# Substitutions in a minibinder against a Streptomyces restriction endonuclease

The target was a restriction endonuclease from Streptomyces, possibly a single domain of it. Its site consisted of helices and adjoining loops, where hydrophobic side chains lay among charged ones.

Target sequence: MTVLTAPSWSPPLGPSELAGVLTKLRQWTPYDGEAVLDDVGAVLDDVLPPQDVLADLAMRLSGHLARLADIAVATEAGQADPDADRLIRQARAVCAQQASVTQVPTMGQLRRLAWAVTELQERLTVLGCLRETA

Starting minibinder, 73 residues: QDLFAKAEGNYLYLIFSDGREVIIDSKVVSELLPDGKAFIEELKKRSNRNLTQEHIDKLIEIVEKYLEKLKNQ

All structures and binding effects described here were computed, and none was measured. Each mutant was compared with the parent sequence, meaning the best design up to that point.

## F4L, I60V and L67I

Binder Phe4, in strand 1, lay against target Ile71 and Ala74. In binder helix 3, Ile60 touched target Leu22, Leu25 and Arg26, and Leu67 touched target Pro15 and Leu18. With all three substituted, binding was predicted to be comparable.

Leu4 only grazed the target, while Val60 lost target Arg26 and Ile67 lost target Pro15. These conservative changes seemed tolerable together, although opposing effects could have cancelled. None was kept.

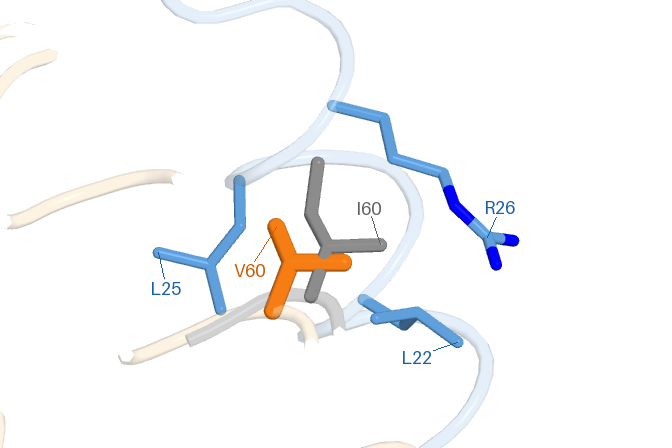
I60V beside target Leu22, Leu25 and Arg26, with the old side chain gray, the new one orange and target residues blue. Throughout, dashed lines are the polar contacts of just the one model drawn; the discussion ignores those that don't recur across predictions.

## V22F

Binder Val22, in strand 3, rested on target Leu13 and Val21. The V22F mutant and the parent sequence were expected to bind about equally.

The ring met the same two residues, suggesting that extra hydrophobic bulk fitted but added little. Valine stayed.

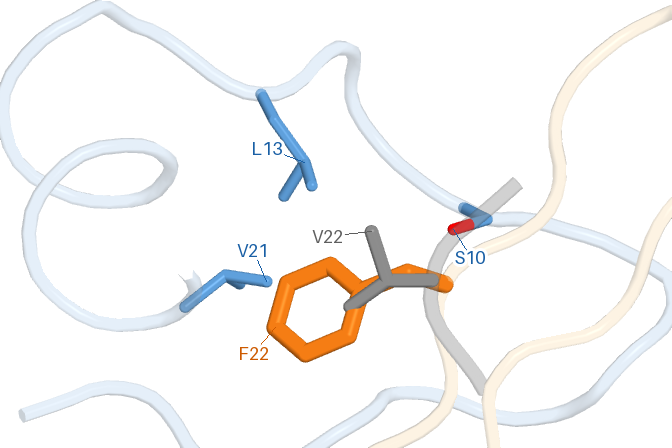
V22F with target Ser10, Leu13 and Val21.

## L3I, R49E and L67I

Binder Leu3, in strand 1, touched target Leu25, and binder Leu67 touched target Pro15 and Leu18. Arg49, in a binder loop, formed a salt bridge with target Glu76. Together, the substitutions strengthened the predicted interaction, and this mutant became the parent sequence.

Ile3 kept target Leu25, and Ile67 kept only target Leu18. Glu49 paired with target Arg131, while binder Lys6 took over target Glu76. Binder Asn50 gained a backbone-to-backbone hydrogen bond with target Cys129 and contact with target Leu130. The rearranged charge pairs plausibly helped, but no substitution was tested alone.

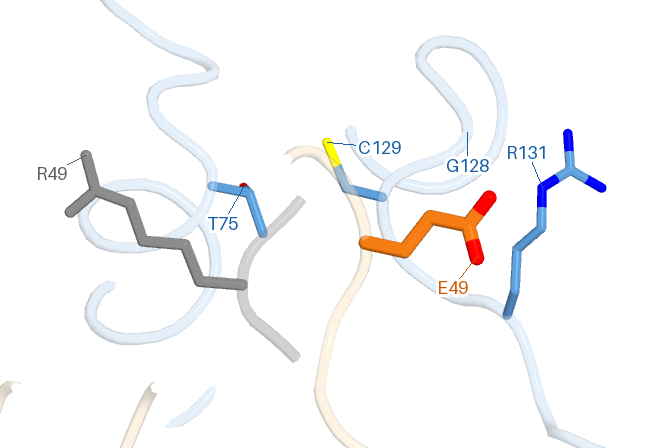
R49E with target Thr75, Gly128, Cys129 and Arg131, the old binder laid onto the new pose.

## E49Y

Binder Glu49 lay against target Arg131 and paired with its charge. Checked in silico, E49Y looked like a downgrade and was dropped.

Tyr49 only brushed target Ala74 and Glu76. The binder also lost the Lys6 salt bridge and the Asn50 contacts with target Cys129 and Leu130. A neutral ring probably could not anchor the loop as the carboxylate had.

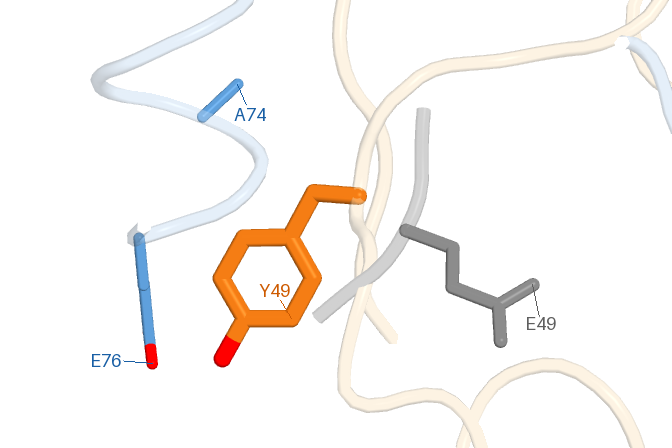
E49Y with target Ala74 and Glu76, the old binder superimposed on the new pose.

## N48I

Binder loop residue Asn48 made light contact with target Thr75, Gly128 and Cys129. With N48I, binding was predicted to be poorer, so asparagine stayed.

Ile48 settled against target Ala74, and binder Asp18 paired with target Lys24, but the same Lys6 and Asn50 contacts disappeared as with E49Y. A branched hydrophobic residue may have pulled this polar loop out of position.

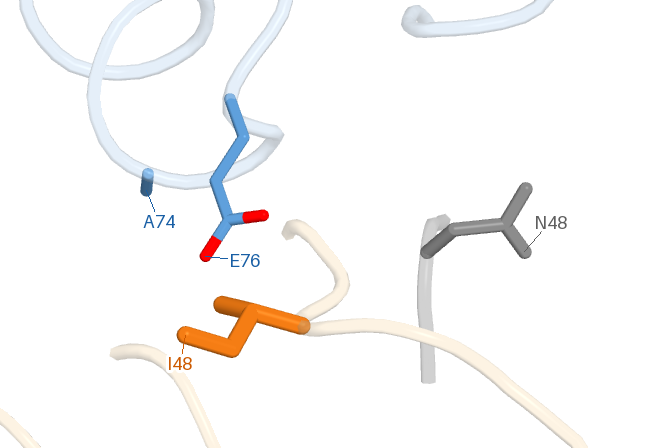
N48I with target Ala74 and Glu76, the old binder overlaid on the new pose.

## I3L, N50S and K71G

Binder Ile3 touched target Leu25, and Lys71, in binder helix 3, grazed target Pro15. Binder Asn50 lay against target Leu130 and hydrogen-bonded to the target backbone at Cys129 and Arg131. Against the parent sequence, this mutant was expected to bind more weakly, and it was discarded.

Leu3 kept its contact, while Gly71 had no stable partner. Ser50 bonded to target Cys129 but no longer reached the next two residues. Serine's shorter reach may have mattered, as may glycine's tendency to destabilize helices.

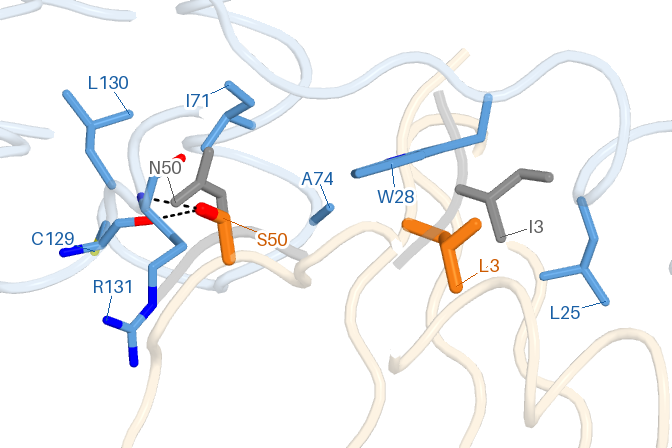
N50S and I3L with target Leu25, Trp28, Ile71, Ala74, Cys129, Leu130 and Arg131.

## F4L

Binder Phe4 now lay against target Asp70, Ile71 and Ala74. On its own, F4L strengthened the modelled interaction and was carried forward.

Leu4 met target Ala74 and Thr75. Binder Asp2 gained target Asp70 and Ile71, and binder Ser17 regained target Asp70. The smaller side chain may have let its neighbors approach this helix. Its earlier neutral showing had come with other substitutions and a different parent sequence.

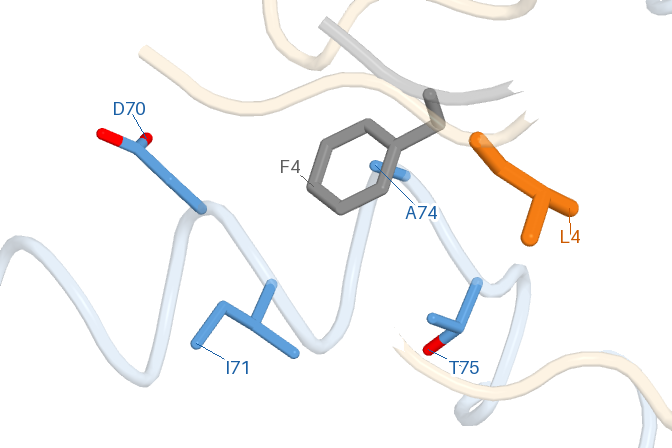
F4L with target Asp70, Ile71, Ala74 and Thr75.

## L51P and T52S

Binder Leu51 and Thr52, in the loop before helix 3, only skimmed target Trp28. In silico, the double substitution looked like an upgrade, and both changes entered the parent sequence.

Pro51 rested on target Trp28, and Ser52 on target Arg131. Proline often sits well against aromatic rings and may also have stiffened the loop, though the two contributions were not separated.

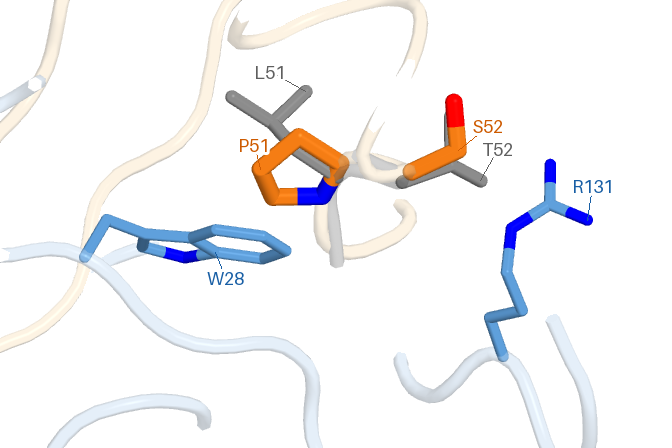
T52S and L51P with target Trp28 and Arg131.

## S17Y

Binder Ser17, in the loop after strand 2, touched target Asp70 and Val73. With S17Y, binding was predicted to be far poorer, and serine stayed.

Tyr17 kept target Asp70 but lost Val73, and binder Glu49 lost target Cys129. The ring may have been too large for a spot that suited a small, neutral residue, but these modest contact changes did not explain so large a drop.

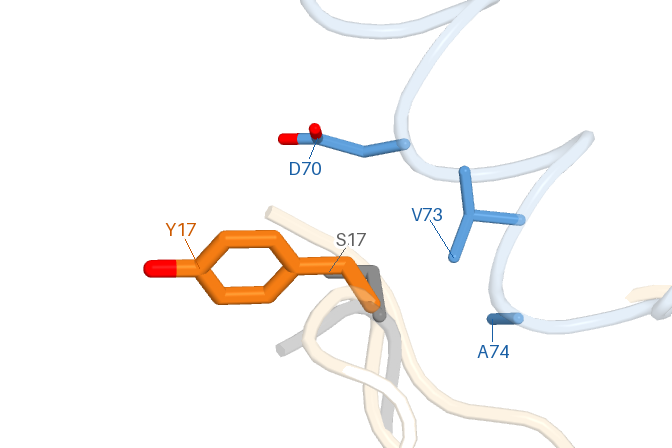
S17Y with target Asp70, Val73 and Ala74.

## E49N and I67F

Binder Glu49 lay against target Cys129 and Arg131, and binder Ile67 against target Leu18. This mutant was expected to bind far more weakly than the parent sequence and was dropped.

Phe67 reached target Pro15 as well as Leu18. Asn49 made no lasting contact, and binder Asn50 lost its backbone pairing with target Cys129. The resemblance to E49Y pointed to the loss of glutamate, although a cost from phenylalanine could not be excluded.

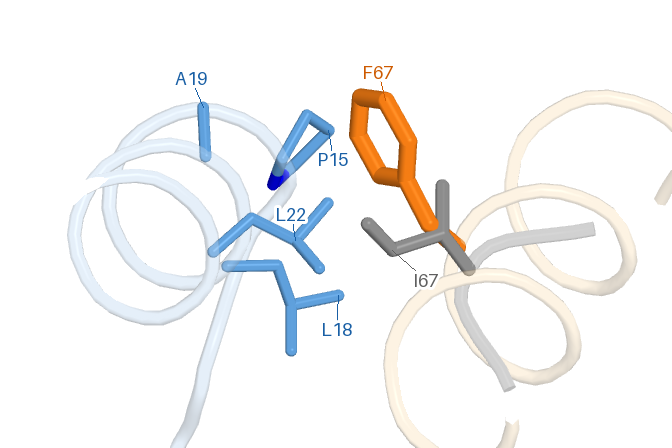
I67F with target Pro15, Leu18, Ala19 and Leu22.

## S17D, I24V and H55N

Binder Ser17 touched target Asp70 and Val73. Ile24, in binder strand 3, grazed target Leu13, and His55, in binder helix 3, had no stable partner. Checked computationally, the combination looked like a large downgrade and was not kept.

Val24 reached target Trp9 and Asn55 hydrogen-bonded to target Arg131, but Asp17 lost both of serine's contacts and merely brushed target Lys24. Repulsion from target Asp70 was a plausible cause, though it was not isolated.

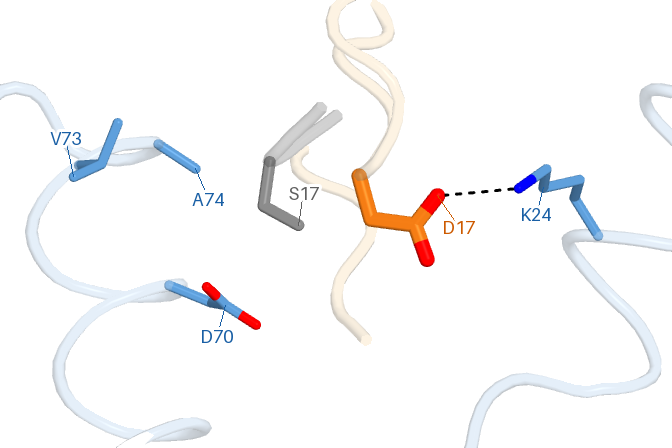
S17D with target Lys24, Asp70, Val73 and Ala74.

## D25E

Binder Asp25, in strand 3, had no persistent target contact. With D25E, predicted binding was comparable, and the parent sequence stood.

Glu25 found no partner either, so lengthening the side chain while keeping its charge probably mattered little.

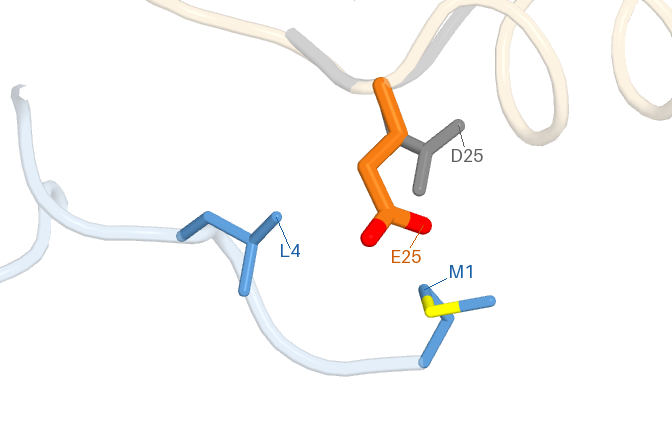
D25E with target Met1 and Leu4.

## I67R

Binder Ile67 touched target Leu18. The I67R mutant and the parent sequence were computed to bind about the same, so isoleucine stayed.

Arg67 lay along target Pro15, Leu18 and Ala19 and hydrogen-bonded to that proline's backbone. Losses elsewhere, including binder Ile60 against target Leu22, may have offset these gains.

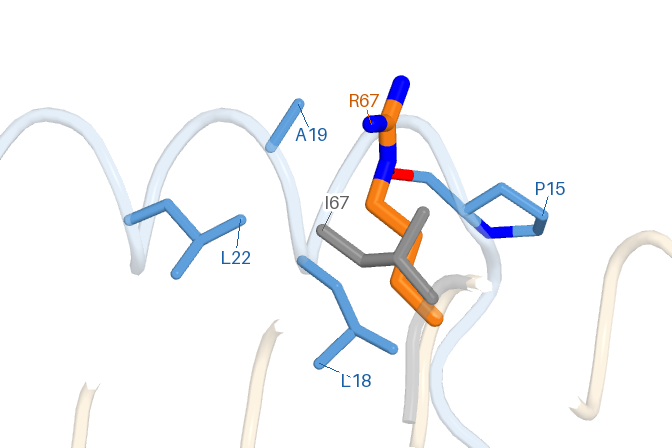
I67R with target Pro15, Leu18, Ala19 and Leu22.

## E8D, R20E and I40L

Binder Glu8 (strand 1) and Ile40 (helix 2) had no lasting target contacts, while binder Arg20 (strand 3) skimmed target Glu17. The substitutions left the predicted interaction essentially alone and were not adopted.

Asp8 and Leu40 remained unengaged, and Glu20 formed a salt bridge with target Lys24. Surface charge pairs compete with water, which might explain the lack of a net gain.

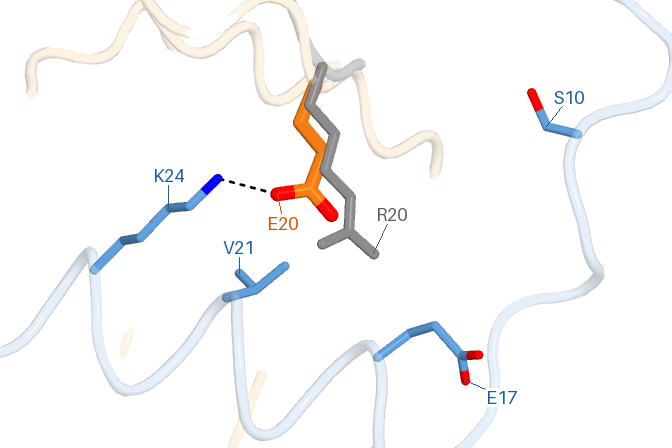
R20E with target Ser10, Glu17, Val21 and Lys24.

## I15Y and Y66Q

Binder Ile15, in strand 2, rested on target Ala74, and binder Tyr66, in helix 3, on target Leu18. In silico, the pair looked like a downgrade and was discarded.

Gln66 kept target Leu18 and added Trp9, and binder strand 3 gained contacts with target Trp9 and Ser10. However, Tyr15 only grazed target Ala74 and Glu76, and binder Lys6, Asn48 and Glu49 each lost an interaction. The binder may have shifted toward the target's N-terminus at the expense of more useful contacts.

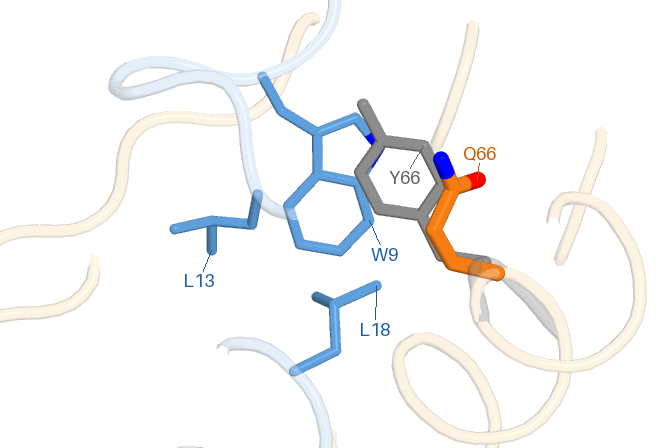
Y66Q with target Trp9, Leu13 and Leu18.

## E21R

Binder Glu21, in strand 3, had no stable partner on the target. With E21R, binding was expected to be comparable, and glutamate stayed.

Arg21 formed a salt bridge with target Glu76. That residue already paired with binder Lys6, so another positive partner perhaps added little.

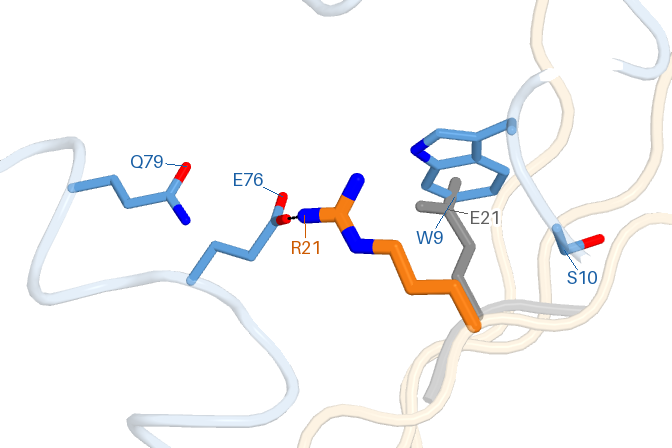
E21R with target Trp9, Ser10, Glu76 and Gln79.

## The resulting design and the target's preferences

The best design carried L3I, F4L, R49E, L51P, T52S and L67I. It was predicted to bind far better than the starting sequence, and its interface was modelled with confidence.

Final sequence: QDILAKAEGNYLYLIFSDGREVIIDSKVVSELLPDGKAFIEELKKRSNENPSQEHIDKLIEIVEKYIEKLKNQ

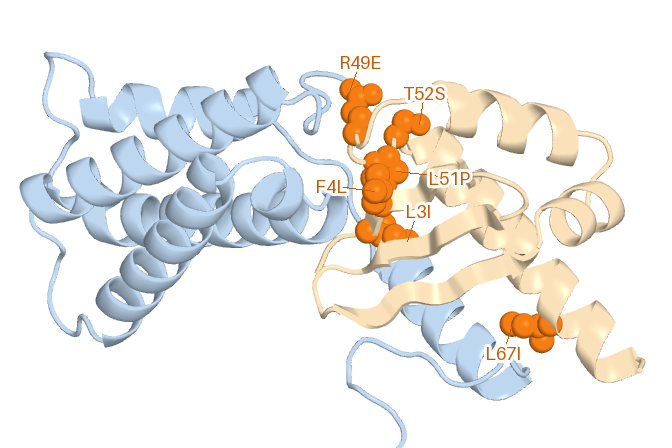
The final complex, with the target pale blue, the binder pale orange and side chains that differ from the start as orange spheres.

The predictions favored a hydrophobic face over target Leu18, Val21, Leu22 and Leu25, supplied by binder Ile3, Phe16, Leu59, Ile60, Val63, Tyr66 and Ile67. Beside it, binder Pro51, Gln53 and Ile56 lay against target Trp28. Binder Asp2, Lys6, Asp18 and Glu64 complemented the charges of target Arg67, Glu76, Lys24 and Arg26, respectively.

Along the target helix from Asp70 to Thr75, the predictions preferred leucine to phenylalanine at binder position 4, and a small, neutral serine at 17. Against target Cys129 to Arg131, they favored a mostly polar binder loop of Asn48, Glu49, Asn50, Pro51 and Ser52 that paired with the target backbone.

They argued against bulk at binder position 17, and probably negative charge there, as well as a branched hydrophobic residue at 48 or the loss of glutamate at 49. Extra salt bridges from binder positions 20 and 21, or larger side chains at 22 and 67, brought no predicted gain in the mutants tried.